# Side-chain swaps in a minibinder against an ArsR-family regulator

The surface that the binder covered was largely helical, with a patch of leucine, valine, methionine and isoleucine side chains bordered by charged residues. It belonged to an ArsR-family transcriptional regulator from a Thiotrichaceae bacterium.

Target sequence: MGRVKEVGKVDDLDLEQTSMVLKALSHPLRLKILCMLGDGSGEVAVQEIVMATGASQSNISQHLSIMRGKGIIKARKDGNRVLYRLGDSRMVELFSMMQEVICDD

Starting binder, 75 residues: MKKLSEKEKVKKVKEFLKKFLKLFGVLDKNAEEMLDKSESAKEVLEYGMKNAKSPEQREVAILIATFIAAIEKKS

Folding the sequences together gives this model.
């Protein structure tokens, strides 16, 4: 059950989401996937992630499912494939900044 | 030439983290002061442990300190 957010008071749900994103940044495979989504201008197919990471499709799909369930990313069907992108404008802004600080060039 | 030191990297990461916490609605005065006053992962952890008002805030502080520590080791 969510709480009504008061001005100047930090919501526990917002803290939990913050922790979740920080943990995602700590997992090597999830971080690589998020860096592949870049500045949020594009979408990435599972097959591209498999090719870039060398991890199995089932392993990558599990990480994508976790991040999708948490709102970090979202999916769109394009014919016979699924495309992933950053989940909202907040994630786009955050991970655009991450490219300069964290991701390998 | 090599003045982009550990200190400069930590400064950039602190600015990223402030924007991060602000975007998520969790940048209160304690969090802002933690990031502004601290010059290292150790100082972030010490401030966070002293001033966190909930287990959830404590966890965020620990994760932030861990993140900064990883950047410090890269320098």
């Amino acid at each position: 059950m969510g709480r009504v957010k008061e001005v100047g008071k930090v919501d526990d749900l917002d803290l939990e989401q913050t922790s979740m994103v920080l943990k995602a940044l700590s997992h090597p495979l999830r971080l690589k996937i998020l860096c592949m989504l870049g500045d949020g201008s594009g979408e990435v197919a599972v097959q591209e992630i498999v090719m870039a990471t060398g991890a199995s499709q089932s392993n990558i799909s599990q990480h994508l499912s976790i991040m999708r369930g948490k709102g970090i990313i979202k999916a769109r069907k394009d014919g016979n494939r699924v495309l992933y992108r950053l989940g909202d404008s907040r994630m786009v802004e955050l991970f655009s900044m991450m490219q300069e600080v964290i991701c390998d060039d | 030439m090599k003045k982009l030191s550990e200190k400069e990297k930590v400064k950039k990461v602190k600015e990223f983290l402030k924007k991060f916490l602000k975007l998520f609605g969790v940048l209160d005065k304690n969090a802002e002061e933690m990031l502004d006053k601290s010059e290292s992962a150790k100082e972030v952890l010490e401030y966070g442990m002293k001033n966190a008002k909930s287990p959830e805030q404590r966890e965020v502080a620990i994760l932030i300190a861990t993140f900064i520590a990883a950047i410090e080791k890269k320098s």

All structures here were predicted, and every change in binding was computed from them rather than measured.

The starting binder met the target with helix 1, the loop after it, and helix 4. Helix 1 lay against target residues including Val21, Leu94 and Met97, and helix 4 ran along Leu15, Leu22 and Leu25. Every swap below was made in the binder, and each mutant was compared with the parent sequence, meaning the best design up to that point.

## Leu21 to Tyr and Glu59 to Thr

Swapping Leu21 to Tyr and Glu59 to Thr gave a mutant that ranked far worse, with no reliable binding pose. Leu21, in helix 1, had only grazed the target's Thr18, while Glu59, in helix 4, had formed a salt bridge with its Lys23. Threonine is short and uncharged and cannot replace that bridge, but the bulky tyrosine could also have been responsible.

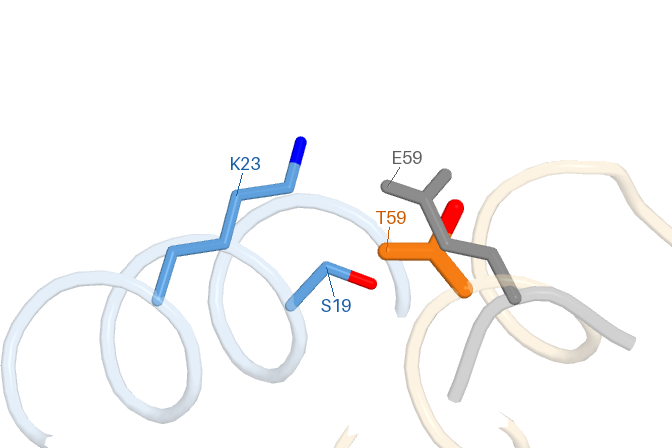
Glu59 to Thr, overlaid on the earlier pose near target Ser19 and Lys23, with the old side chain gray, the new one orange and target residues blue. The close-ups each come from a single predicted structure, whose polar contacts are dashed; some don't hold up in repeat predictions, and the text doesn't count them.

## Val26 to Leu and Asp28 to Val

The mutant combining Val26 to Leu with Asp28 to Val ranked far worse and could not be placed with confidence. In the loop, Val26 had nestled among the target's Val10, Asp14, Leu15 and Thr18, and Asp28 had rested against Val10. Leucine may have crowded that niche, or the loop may have needed its polar aspartate.

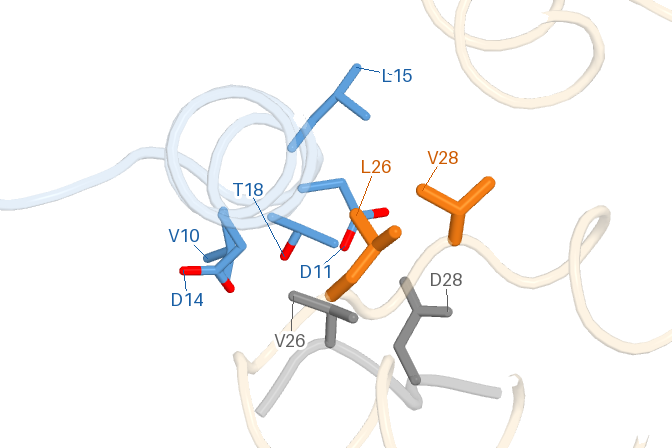
Val26 to Leu and Asp28 to Val, with target Val10, Asp11, Asp14, Leu15 and Thr18.

## Phe67 to Tyr

Changing Phe67 to Tyr made the design rank worse. Both rings, projecting from helix 4, lay against the target's Leu25 and Ile102, so the contacts did not explain the drop. One possibility was that the added hydroxyl sat poorly among nonpolar neighbors in this pose.

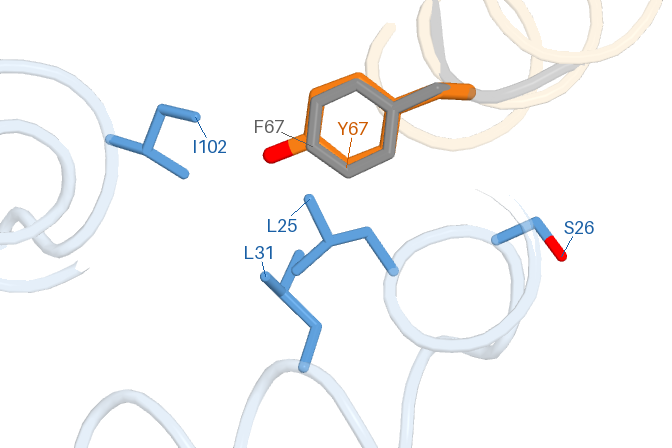
Phe67 to Tyr near target Leu25, Ser26, Leu31 and Ile102, with the old binder overlaid on the new pose.

## Phe24 to Tyr

With Phe24 swapped to Tyr, the mutant ranked better and became the parent sequence. This helix 1 residue kept the same target neighbors: Gln17, Val21, Arg90 and Met91. Such a partly polar site might suit a ring tipped with a hydroxyl, although no new contact accounted for the gain.

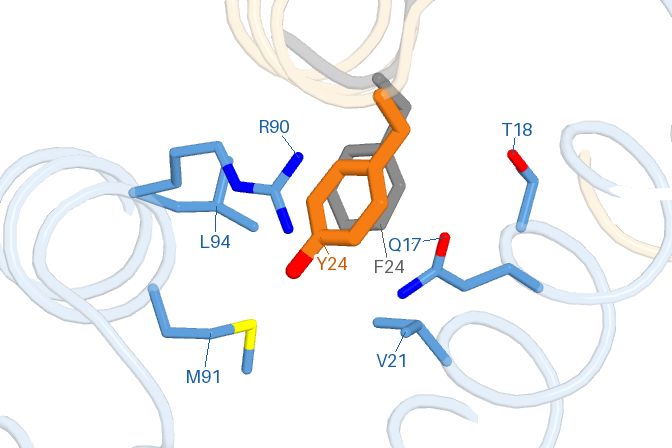
Phe24 to Tyr among target Gln17, Thr18, Val21, Arg90, Met91 and Leu94.

## Gly25 to Ala and Ser54 to Ile

Together, Gly25 to Ala and Ser54 to Ile ranked far worse, leaving no dependable pose. Both were loop residues at the fringe of the interface, Gly25 brushing the target's Val10 and Asp14, and Ser54 its Asp12 and Leu15. Such light contacts explained little, though either larger side chain might have disturbed a loop's shape.

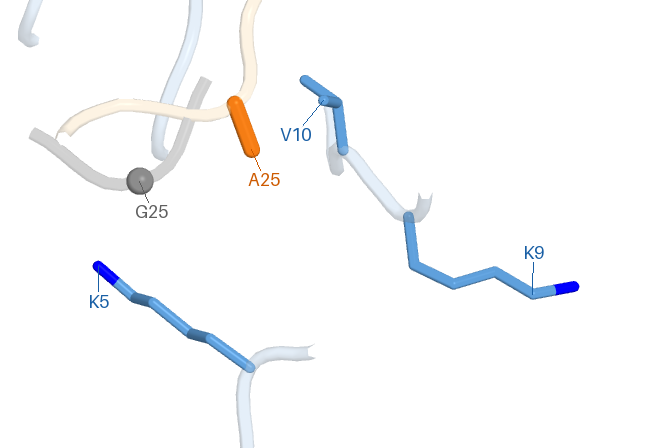
Gly25 to Ala, overlaid on the earlier pose beside target Lys5, Lys9 and Val10.

## Phe16 to Arg and Val26 to Asn

A mutant carrying Phe16 to Arg and Val26 to Asn ranked far worse, and its position on the target was uncertain. Phe16, in helix 1, had filled a hydrophobic patch formed by the target's Leu94, Met97, Met98 and Ile102, while Val26 had occupied its niche beside Leu15. Burying a charge or an amide without partners is costly, so either swap could have done the damage.

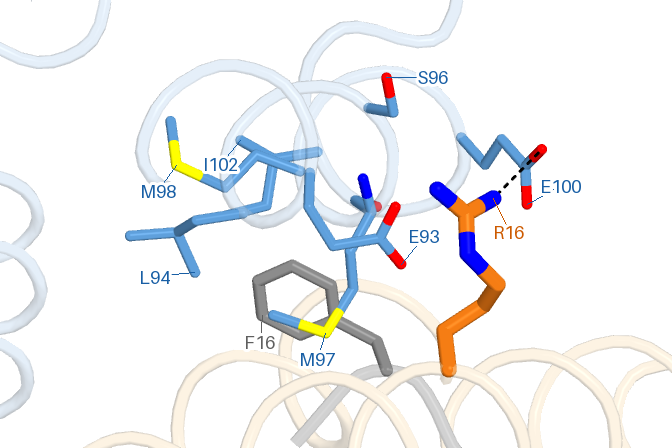
Phe16 to Arg, facing target residues including Leu94, Met97, Met98 and Ile102.

## Leu63 to Ala and Lys74 to Leu

The pairing of Leu63 to Ala with Lys74 to Leu ranked better, and both helix 4 swaps were carried forward. Ala63 still reached the target's Ser19, Leu22 and Lys23. Position 74 traded a salt bridge with the target's Asp105 for nonpolar contact with Pro28, Leu31 and Ile102. Elsewhere, the binder's Phe20 gained contact with Leu25, and its Tyr24 with Thr18. The smaller alanine may have let the helix settle while leucine extended the hydrophobic interface, but their contributions could not be separated.

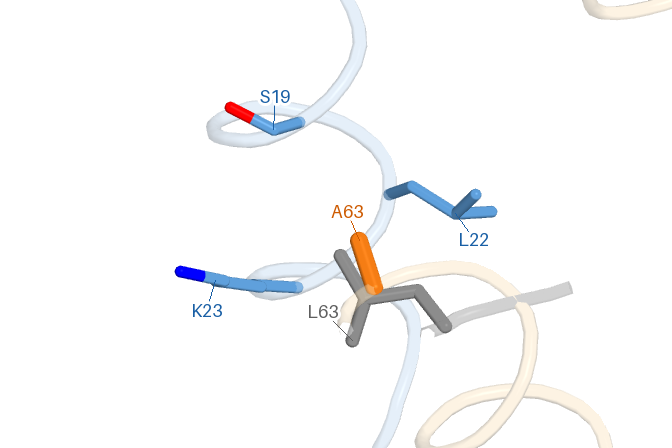
Leu63 to Ala against target Ser19, Leu22 and Lys23.

## Met49 to Leu

Replacing Met49 with Leu left the ranking about the same, and the swap was not kept. Neither side chain made lasting contact with the target from helix 3, consistent with a conservative change away from the interface.

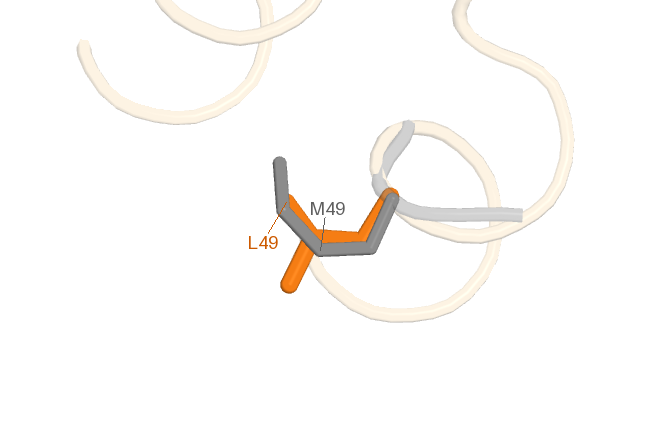
Met49 to Leu, with no target residue close enough to draw.

## Tyr24 to Ala

The Tyr24 to Ala mutant ranked far worse. Tyrosine had pressed against the target's Gln17, Thr18, Val21 and Arg90, whereas alanine only skimmed Lys5, Asp14 and Thr18. The binder's Phe20 also lost contact with Leu25, and its Leu23 with Arg90. The ring therefore appeared both to fill its own site and to help seat the rest of helix 1.

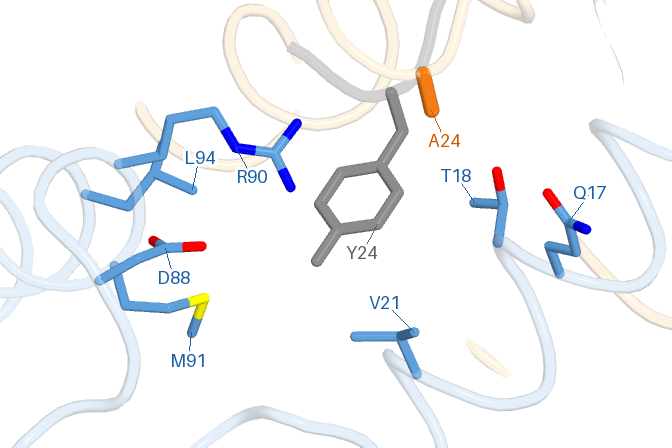
Tyr24 to Ala, with target residues including Gln17, Thr18, Val21 and Arg90.

## Glu59 to Met and Phe67 to Met

When Glu59 and Phe67 were both swapped to Met, the mutant ranked far worse and yielded no trustworthy pose. In the parent sequence, Glu59 had paired with the target's Lys23, while Phe67 had lain against Leu22 and Leu25 and made a backbone hydrogen bond to Ser26. Methionine offers neither a charge nor a rigid ring, and either loss might have mattered.

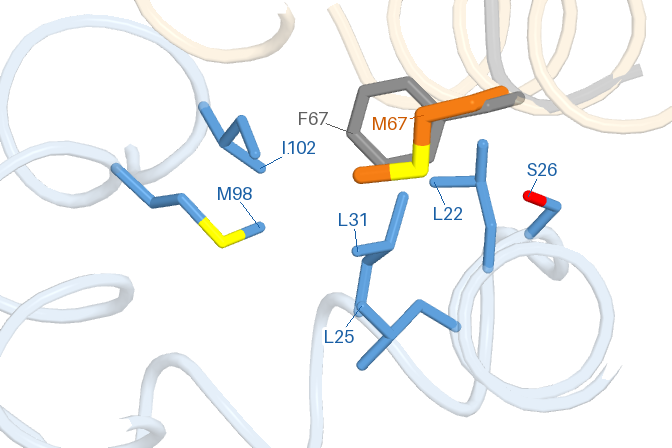
Phe67 to Met near target residues including Leu22, Leu25 and Ser26.

## Leu23 to Ile and Ala70 to Val

Leu23 to Ile, made alongside Ala70 to Val, ranked better and supplied the new parent sequence. In helix 1, Ile23 kept the target's Arg90 and Leu94 but let go of Glu93. In helix 4, Val70 added the target's Pro28 to the Ser26 and His27 that alanine had reached. Nearby, the binder's Phe67 took up packing against Ser26 as Thr66 lost it, and Leu74 left Leu31. Valine plausibly filled spare room beside the proline, though neither swap was tested alone.

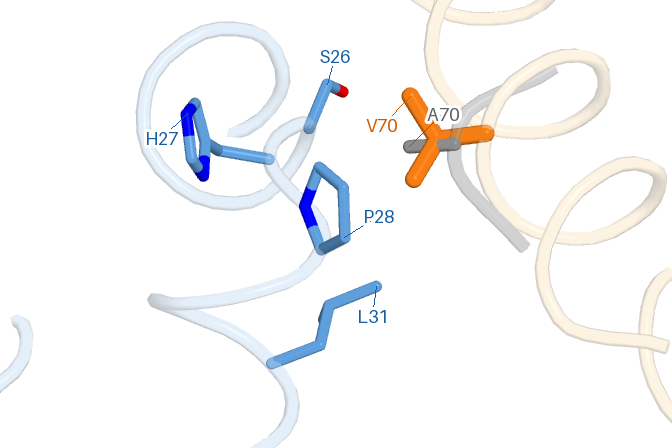
Ala70 to Val beside target Ser26, His27, Pro28 and Leu31.

## Glu15 to Trp and Phe16 to Met

The helix 1 mutant with Glu15 to Trp and Phe16 to Met ranked worse. Trp15 leaned on the target's Met97, which glutamate had hardly reached, and Met16 kept Met97 and Met98 while exchanging Leu94 for Val101. Salt bridges from the binder's Lys12 to Glu100 and from its Lys19 to Glu93 disappeared. The new packing apparently did not make up for the lost ring and charge pairs.

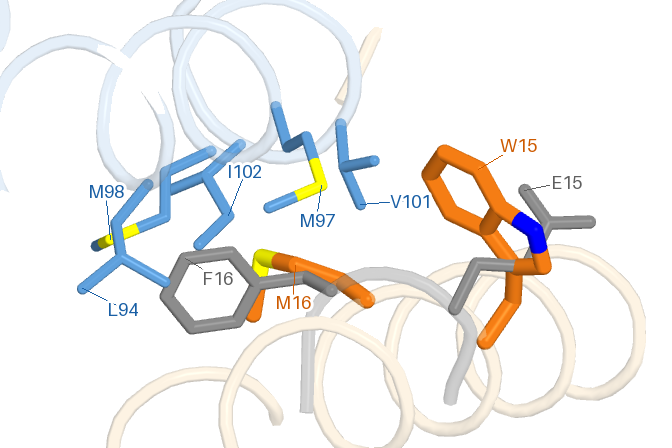
Glu15 to Trp and Phe16 to Met, with target Leu94, Met97, Met98, Val101 and Ile102.

## Glu15 to Gln and Gly25 to His

Swapping Glu15 to Gln and Gly25 to His made little difference to the ranking, so the parent sequence stood. Position 15 still only grazed the target's Met97. His25 brushed the target's Arg3, Val4 and Asp14 in place of Lys5, Lys9 and Val10, and the binder's Phe67 lost its packing against Ser26. Glycine was evidently not essential at position 25, which cautioned against blaming its removal for the earlier result with Ala25 and Ile54.

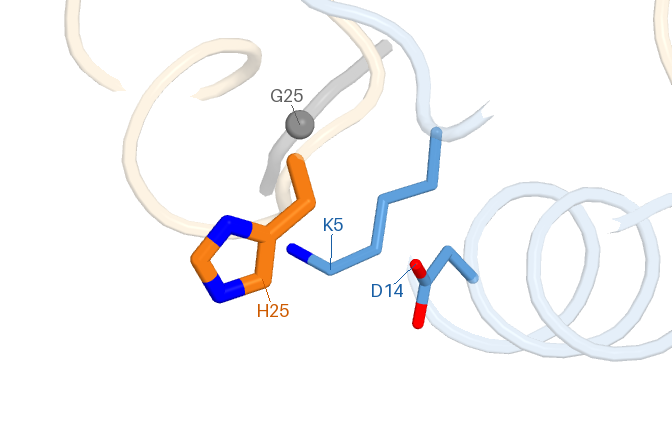
Gly25 to His near target Lys5 and Asp14.

## Leu4 to His

The Leu4 to His mutant ranked about level with the parent sequence and was set aside. This loop residue gave up a faint contact with the target's Glu100. Other contacts shifted, including loss of the salt bridge between the binder's Lys12 and Glu100, suggesting that this bridge alone contributed little.

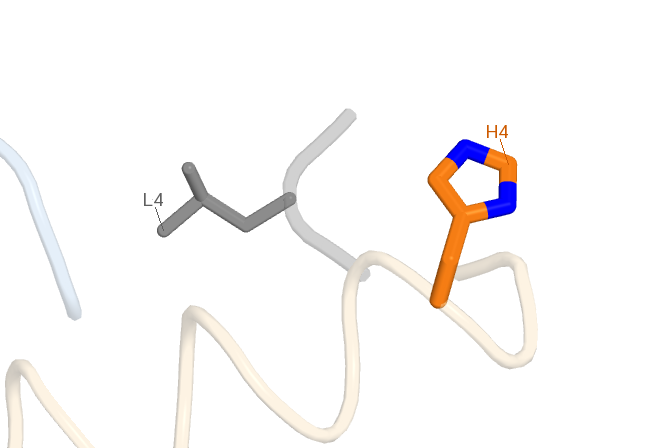
Leu4 to His, with the old binder overlaid on the new pose and no target residue close enough to draw.

## Tyr24 to Leu

With Tyr24 changed to Leu, the design ranked far worse. Leucine contacted the target's Thr18, Arg90 and Leu94 instead of Gln17, Val21 and Met91. Along helix 1, the binder's Phe16 lost Leu94 and its Lys19 lost the salt bridge to Glu93. Taken with the alanine and phenylalanine results, this suggested that the site needed the reach and flat shape of an aromatic ring, beyond simple hydrophobicity.

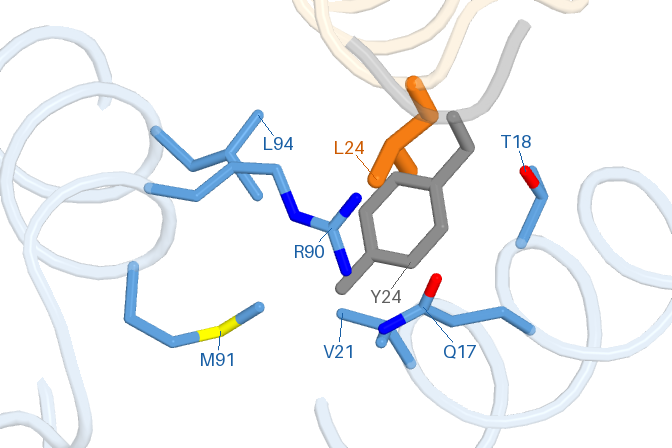
Tyr24 to Leu among target Gln17, Thr18, Val21, Arg90, Met91 and Leu94.

## Lys3 to Gly and Phe67 to Tyr

Combining Lys3 to Gly with Phe67 to Tyr left the ranking essentially unchanged, and neither was adopted. Position 3, in a loop, stayed clear of the target. Tyr67 kept the packing against the target's Leu22, Leu25, Ser26 and Met98, but the backbone hydrogen bond to Ser26 was gone. Tyrosine had ranked worse in the starting design, so its cost may have depended on the surrounding residues, or been offset by Gly3.

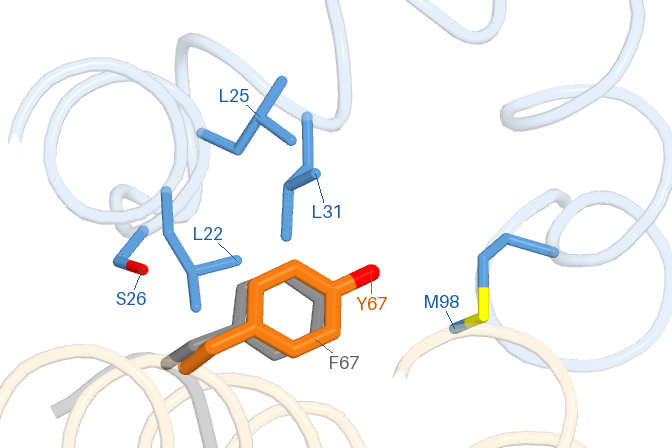
Phe67 to Tyr with target Leu22, Leu25, Ser26, Leu31 and Met98.

## Val13 to Ile

The Val13 to Ile mutant ranked much the same as the parent sequence and was not retained. The longer helix 1 side chain turned a glancing contact with the target's Val101 into a firm one, but this extra packing brought no clear predicted benefit.

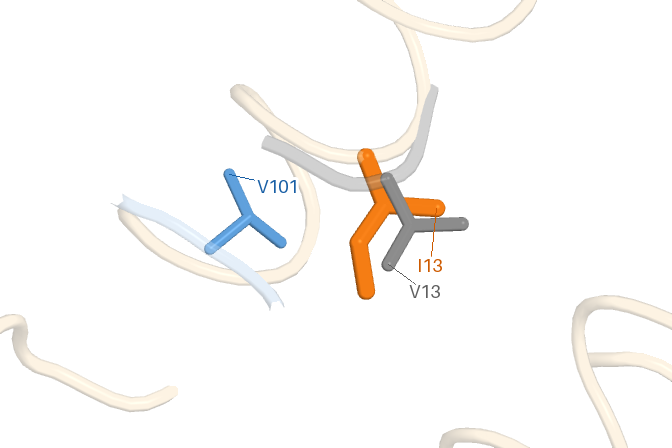
Val13 to Ile beside target Val101.

## What the target wanted from a binder

The best design carried Leu23 to Ile, Phe24 to Tyr, Leu63 to Ala, Ala70 to Val and Lys74 to Leu. It ranked far better than the start, and its interface was predicted with confidence.

Final binder: MKKLSEKEKVKKVKEFLKKFLKIYGVLDKNAEEMLDKSESAKEVLEYGMKNAKSPEQREVAIAIATFIAVIEKLS

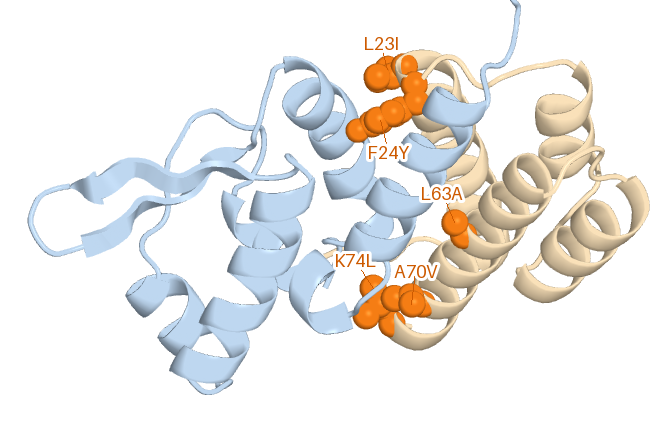
The final complex, with the target pale blue, the binder pale orange and side chains that differ from the start as orange spheres.

The predictions favored an aromatic core. The clearest requirement was a ring at binder position 24, preferably tyrosine, against the target's Gln17, Val21 and Met91. The binder's Phe16 covered Leu94, Met97 and Met98, its Phe20, never varied, spanned Val21, Leu22 and Leu94, and its Phe67 lay on Leu22 and Leu25.

Around that core, the predictions favored aliphatic side chains on the binder: Ala63 with Leu74, and Ile23 with Val70, each supported only as a pair. Positions 70 and 74 extended the interface to the target's Pro28. The best design also retained Val26 and Val60 against the target's Leu15 and Thr18, and salt bridges from Glu59 to the target's Lys23 and from Lys19 to its Glu93.

The change to avoid most clearly was a nonaromatic residue at position 24. Every mutant that removed the ring at 16 or 67, or replaced Val26 or Glu59, also ranked worse, although each carried a second swap. Single swaps at the margins or away from the target, at positions 4, 13 and 49, offered no clear gain in predicted binding.